# Designing a minibinder against a Streptomyces STAS domain

The surface this binder covers, on a STAS domain-containing protein from Streptomyces, combines hydrophobic helical faces with acidic loops. The binder is a 68-residue chain with three helices. All structures and binding effects described here come from computation, and none has been measured in a laboratory.

Target sequence: MSGLVHTEDATMIDGSPPASAGHLHTYRTQGHLVLEFHGEIDVSAALDMAPALDAHTARPALTAIIDLSHVEFFDCSGLRLLCRARRRILEHSGQLQLVCAHPLTLQILRVTGLYPVFAPVPRLADALDRPDTEAG

Starting binder: MSFSEPLRSMLRFQRALVKGADEEELYRLFRELEKNLDSIDSLTREEIEEYRRESKDPRERTREIRRR

The two are predicted to dock like this:
Amino acid sequence: MSGLVHTEDATMIDGSPPASAGHLHTYRTQGHLVLEFHGEIDVSAALDMAPALDAHTARPALTAIIDLSHVEFFDCSGLRLLCRARRRILEHSGQLQLVCAHPLTLQILRVTGLYPVFAPVPRLADALDRPDTEAG
Amino acid sequence: MSFSEPLRSMLRFQRALVKGADEEELYRLFRELEKNLDSIDSLTREEIEEYRRESKDPRERTREIRRR
């Protein structure tokens, strides 16, 4: 049978909010909950996004992907969101993968010692192709 | 006008990052920021908006603030 992707994307392109406003989109695909960050993830956005992120990450046995591919700005308040989400997911026996290719965000992860903790992959497809990482 | 210490430490780190500071300097600035991490959750909206302006567009800050 196939490992090939069927492209059935109904072309519903919705006008997005202003590029500068950080926000969270969520959707499910291939057994994963994708927590897609958009825009400028600064202190204001982190405060606005935290309640929804907390609600999603309280689910037991959640298999999640945080996708930073659409992020335009990221600082340590965004880093705090990532760490909080990871802790909550793991405390509920879930799994988290991070998608990030943004150079400055990757540098933040390296300098803070969190690069090996999150082990980011450059594209969503890379996260979806990975086997379960919590298999002991 | 001075920011609270959490915001000042965040600004120092972010500005150094954008300017391409080496990783040893960034790590030192992160260690300073780390001391204030819990306080970041209690920032006011006014402090957050000022941080946003100060961290993203230095050229837009040429407006001189006359004392009142």

In the starting model, the binder's helices 1 and 2 cover the target's Cys76 and its stretch from Leu104 to Thr112. Helix 3 lies across the target's Val43, Phe73 and the acidic Glu40, Asp42 and Asp75, while the loop before it reaches the target's Arg80.

Each trial makes one or two replacements in the template, the best binder so far, and is compared with it.

## Around the target's Phe73 and Leu104

Trial 1 puts proline in place of Lys56, and predicted affinity is essentially unchanged. The lysine in helix 3 lies against the target's Phe73 and forms a salt bridge with its Glu40, whereas proline makes no lasting contact. The binder shifts, gaining contacts around the target's Cys76, Leu79 and Thr112 and losing others at Phe73, Phe74 and Ile108. These changes may offset one another. The template stays.

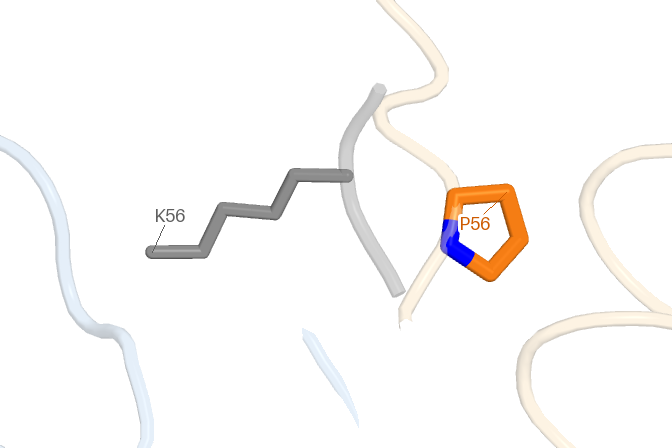
Proline in place of Lys56, with the old binder laid onto the new pose and no target residue near enough to draw; close-ups show the old side chain gray, the new one orange and target residues blue. Throughout, dashed lines are the polar contacts of just the one model drawn; only those that persist from model to model count as bonds in the text.

With glycine in place of Tyr51, trial 2 sees predicted affinity fall. The tyrosine in helix 3 covers the target's Val43 and hydrogen-bonds to its Asp75. Glycine can do neither and tends to loosen helices, which may be why the variant has no reliably modelled position on the target.

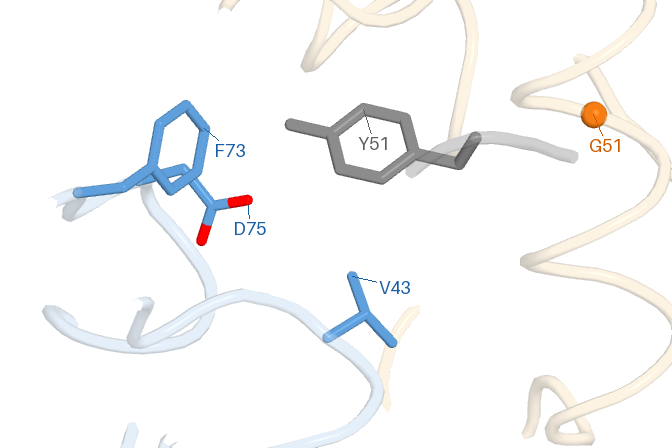
Glycine in place of Tyr51, laid onto the template's pose beside the target's Val43, Phe73 and Asp75.

Trial 3 combines methionine in place of Leu17 with glutamine in place of Asp41. Predicted affinity falls sharply. In the template, Leu17 of helix 1 nestles among the target's Leu104, Gln107 and Ile108, and the loop residue Asp41 pairs with the target's Arg80. Methionine is more flexible than leucine and glutamine lacks the charge, but the binding arrangement becomes uncertain and neither replacement can be singled out.

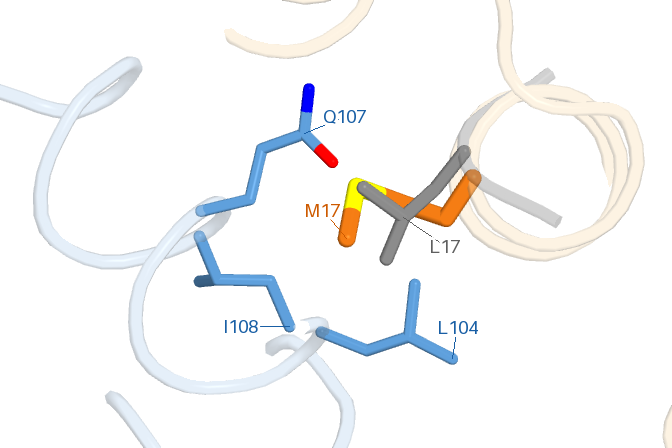
Methionine in place of Leu17, with the target's Leu104, Gln107 and Ile108.

In trial 4, alanine in place of Leu17 and glutamate in place of Asp41 make predicted affinity fall, again without a dependable pose. Glutamate keeps the negative charge on a longer arm, while alanine removes most of the hydrophobic side chain. A poorer fit against the target's Leu104 and Ile108 could account for both paired trials, but so could a disturbed binder loop. Neither pair is kept.

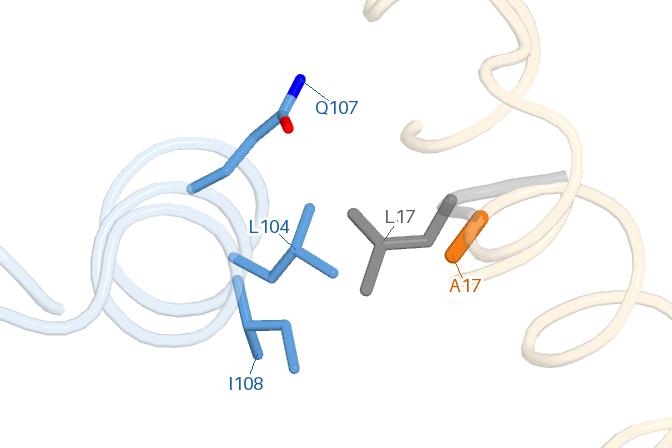
Alanine in place of Leu17, laid onto the template's pose near the target's Leu104, Gln107 and Ile108.

## The target's Val111 and acidic loops

Arginine in place of Leu26, in trial 5, makes predicted affinity fall steeply. The leucine in helix 2 rests against the target's Gln107 and Val111. A long, charged side chain is probably costly to bury beside valine, although the variant's placement is too uncertain to show this.

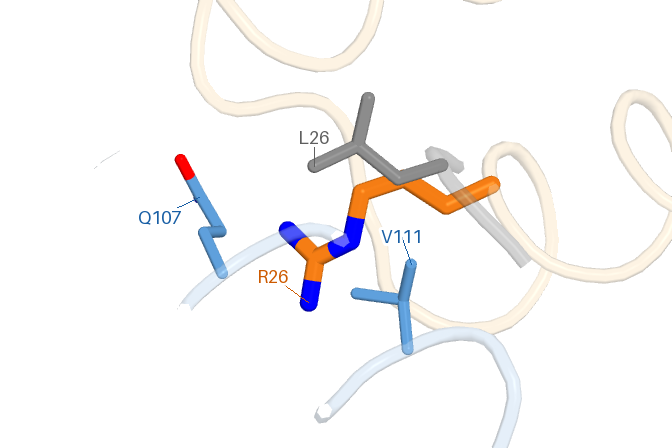
Arginine in place of Leu26, with the target's Gln107 and Val111.

Trial 6 tries phenylalanine in place of Lys56, and predicted affinity falls, with no trustworthy pose. The salt bridge to the target's Glu40 is no longer possible, but proline gave that up at no apparent cost. A bulky hydrophobic ring may simply be hard to accommodate beside this acidic loop.

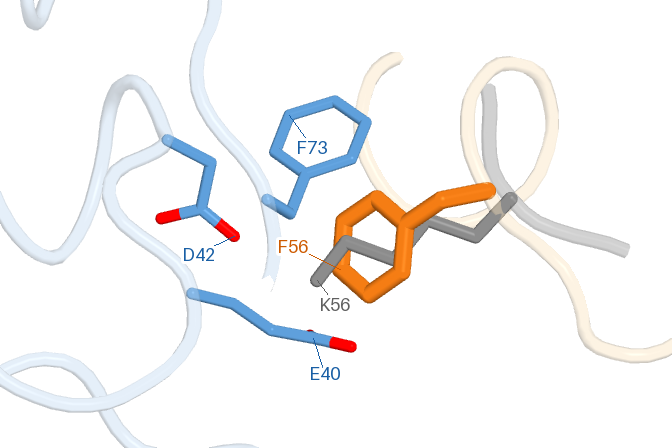
Phenylalanine in place of Lys56, laid onto the template's pose near the target's Glu40, Asp42 and Phe73.

For trial 7, the replacements are tyrosine in place of Leu43 and glutamate in place of Tyr51. Predicted affinity falls a long way, and the binder cannot be placed with confidence. Its loop residue Leu43 only grazes the target's Val43 in the template. Glutamate at position 51 would remove a ring and bring negative charge toward the target's Asp75, a plausible penalty, though the loop replacement may contribute.

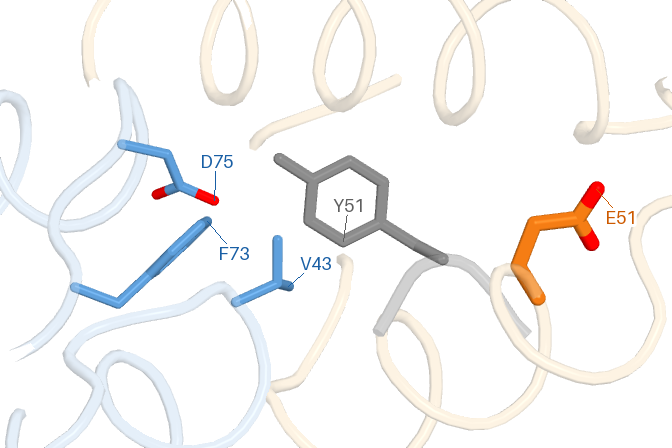
Glutamate in place of Tyr51, laid onto the template's pose beside the target's Val43, Phe73 and Asp75.

Trial 8 pairs tyrosine in place of Glu23 with isoleucine in place of Lys56, and predicted affinity falls. Glu23 of helix 2 touches the target's Val111 in the template; the variant's contacts are uncertain. Isoleucine, like phenylalanine, would put hydrophobic bulk near the target's Glu40, but its effect cannot be separated from the tyrosine's.

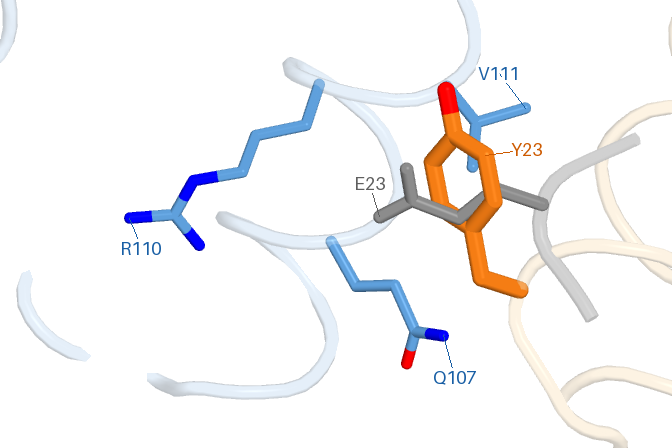
Tyrosine in place of Glu23, with the target's Gln107, Arg110 and Val111.

When trial 9 puts valine in place of Glu23, predicted affinity holds steady. The shorter side chain just brushes the target's Gln107 and Val111, suggesting that neither glutamate's charge nor its reach is essential here. The starting binder remains the template.

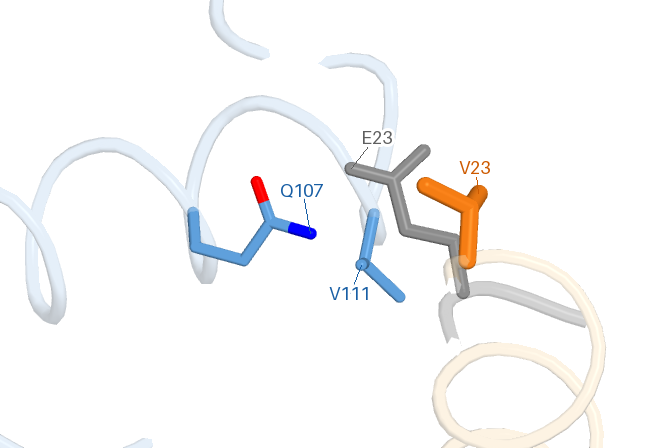
Valine in place of Glu23, with the target's Gln107 and Val111.

## Helix 3 and the end of helix 2

Trial 10 brings glutamate in place of Arg31 and tryptophan in place of Tyr51. Predicted affinity rises. Position 31 of helix 2 makes no lasting target contact before or after. Tryptophan gives up the hydrogen bond to the target's Asp75 but spreads across its Asp42, Val43, Phe73 and Asp75. The binder shifts, and its Arg59 takes over from Arg52 and Lys56 in pairing with the target's Glu40. The broader ring is a likely contributor, though the replacements are not tested separately. Both enter the template.

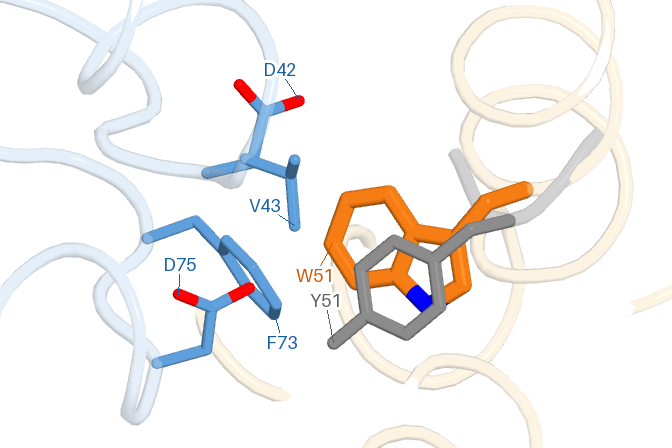
Tryptophan in place of Tyr51, with the target's Asp42, Val43, Phe73 and Asp75.

With serine in place of Ile48 in trial 11, predicted affinity falls heavily and the pose becomes unreliable. The isoleucine in helix 3 sits against the target's Val43 and Ser44. Small, polar serine probably leaves this hydrophobic spot poorly covered.

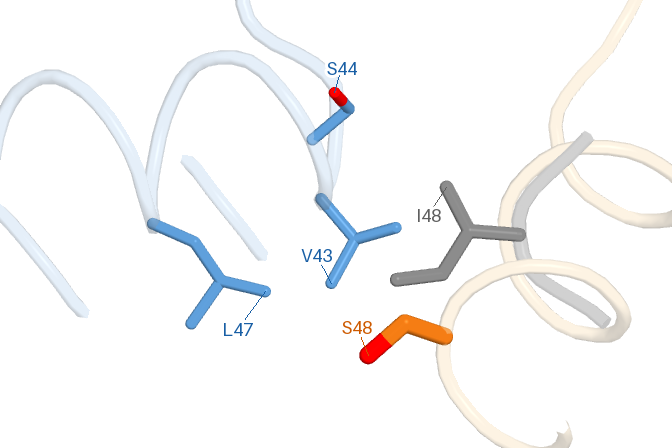
Serine in place of Ile48, with the target's Val43, Ser44 and Leu47.

Trial 12 places leucine in place of Arg63, and predicted affinity falls markedly. The arginine in helix 3 touches the target's Glu72, while leucine finds no steady partner. The binder's Arg59 also loses contact with the target's Asp42, and its Thr62 loses a backbone hydrogen bond to the target's His102. Positive charge may help hold this end of the helix against the acidic loops.

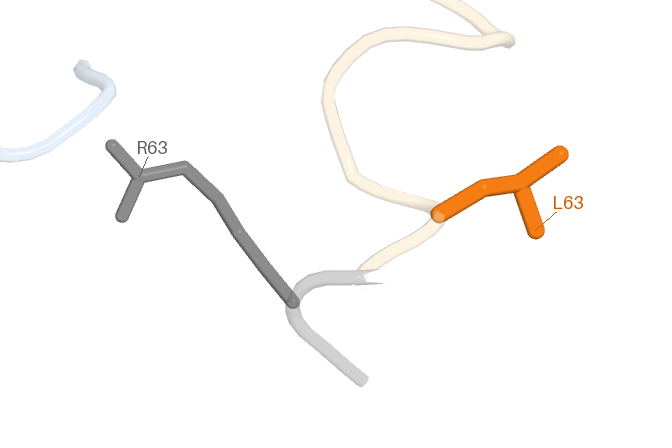
Leucine in place of Arg63, with the old binder laid onto the new pose and no target residue near enough to draw.

Tyrosine in place of Leu37 leaves predicted affinity about level in trial 13. Both side chains lie against the target's Arg80 from helix 2, and tyrosine adds a hydrogen bond to the backbone of the target's Cys76. Meanwhile, the binder's Arg63 loses touch with the target's Glu72. An added hydrogen bond need not bring a net gain, and the template keeps leucine.

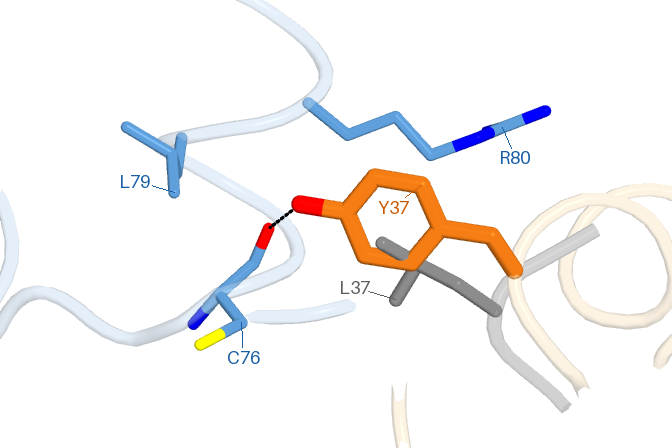
Tyrosine in place of Leu37, with the target's Cys76, Leu79 and Arg80.

In trial 14, tryptophan in place of Ile48 makes predicted affinity fall sharply, leaving no credible pose. The large ring may crowd the target's Val43 and Ser44. Taken with the serine result, this suggests a space suited to a medium-sized hydrophobic side chain.

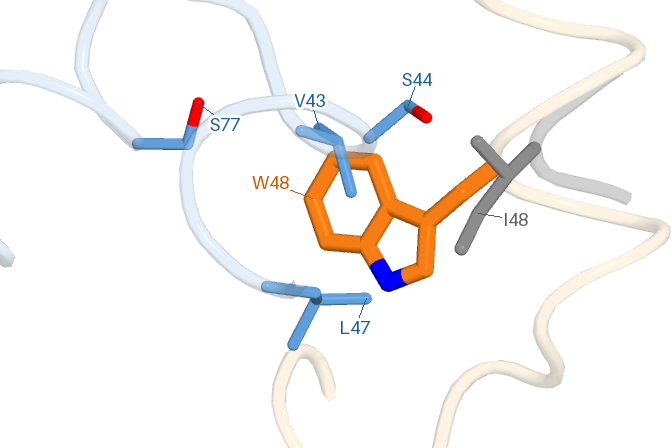
Tryptophan in place of Ile48, laid onto the template's pose near the target's Val43, Ser44, Leu47 and Ser77.

## The target's Cys76 and Arg80

Trial 15 puts tyrosine in place of Phe30, and predicted affinity rises. Both rings reach from helix 2 to the target's Cys76 and Thr112. The added hydroxyl may suit a partly polar environment, but no new hydrogen bond appears, and the contacts do not explain the gain. Tyr30 joins the template.

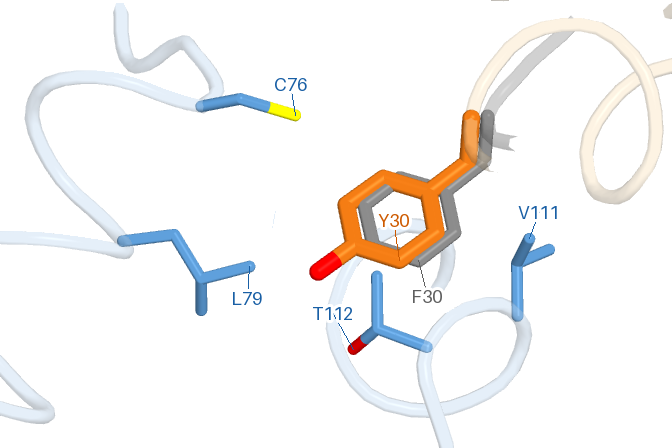
Tyrosine in place of Phe30, with the target's Cys76, Leu79, Val111 and Thr112.

With tyrosine in place of Leu33, trial 16 sees predicted affinity rise. Leucine, in helix 2, touches the target's Cys76, and tyrosine extends to its Arg80 as well. The binder's Tyr30, Ile40 and Ile65 gain contacts with the target's Leu79, Val43 and Pro103, respectively. Its Met10 leaves the target's Val43, and its Asp38 and Asp41 lose their salt bridges to Arg80. Aromatic rings sit well against arginine, and the wider packing seems to outweigh those losses. Tyr33 is carried forward.

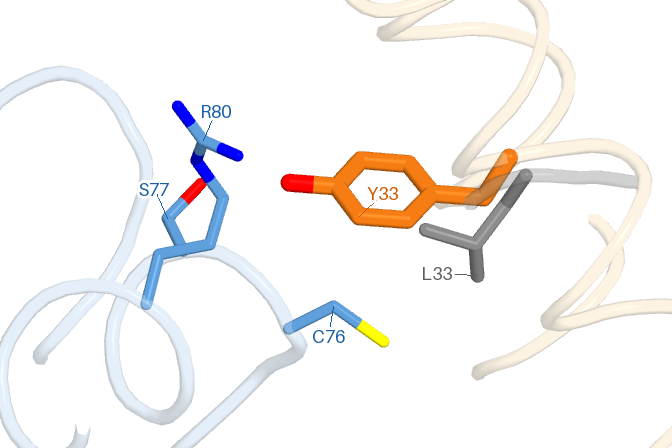
Tyrosine in place of Leu33, with the target's Cys76, Ser77 and Arg80.

Trial 17 tries phenylalanine in place of Asp41. Predicted affinity falls steeply. The aspartate has no steady target contact in this template, whereas phenylalanine reaches the target's Leu47 and Arg80. However, the binder's Leu7 and Tyr30 lose the target's Val43 and Leu79, and its Gln14 loses a hydrogen bond to the backbone of the target's Phe74. The ring may make its own contacts at the expense of the overall fit, and it is not kept.

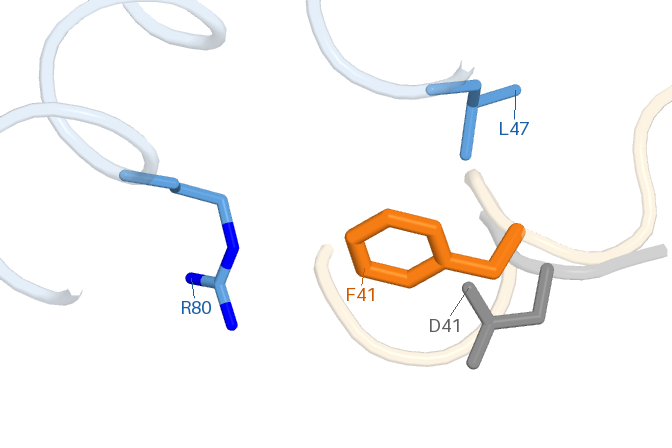
Phenylalanine in place of Asp41, with the target's Leu47 and Arg80.

## The whole interface

The best design is the one from trial 16, carrying Tyr30, Glu31, Tyr33 and Trp51. Its predicted affinity is far above that of the starting binder, and its interface is modelled with confidence.

Final binder: MSFSEPLRSMLRFQRALVKGADEEELYRLYEEYEKNLDSIDSLTREEIEEWRRESKDPRERTREIRRR

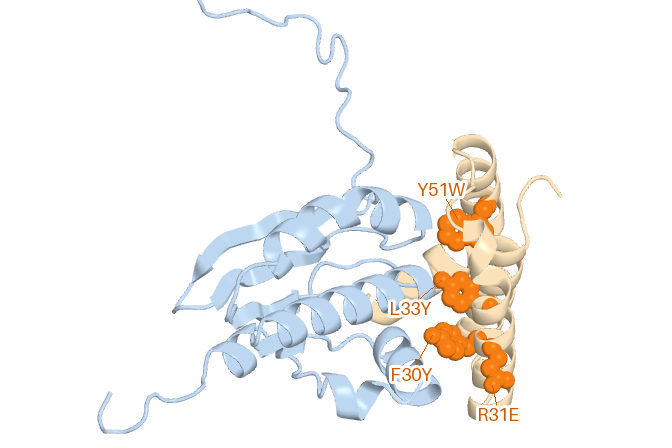
The final complex, with the target pale blue, the binder pale orange and side chains that differ from the start as orange spheres.

The predictions favor aromatic cover at the centre of the site. Tyrosines at binder positions 30 and 33 together span the target's Cys76, Leu79, Arg80 and Thr112. A large ring at position 51 covers the target's Val43, with tryptophan favored when accompanied by Glu31.

Around these rings, the models favor medium-sized hydrophobic side chains: Ile48 against the target's Val43, Leu26 against its Val111 and, less certainly, Leu17 against its Leu104 and Ile108. The binder's Gln14 supplies a hydrogen bond to the target's Phe74 backbone. Along helix 3, Arg52, Arg59 and Arg63 meet the target's Glu40 and Asp42, although only Arg63 is tested directly.

Binder positions 23 and 37 tolerate valine and tyrosine, respectively, without predicted gain. The predictions disfavor arginine at 26, a small polar or very large residue at 48, glycine at 51, phenylalanine at 41 or 56, and leucine at 63. They favor added contacts where the rest of the binder stays well seated.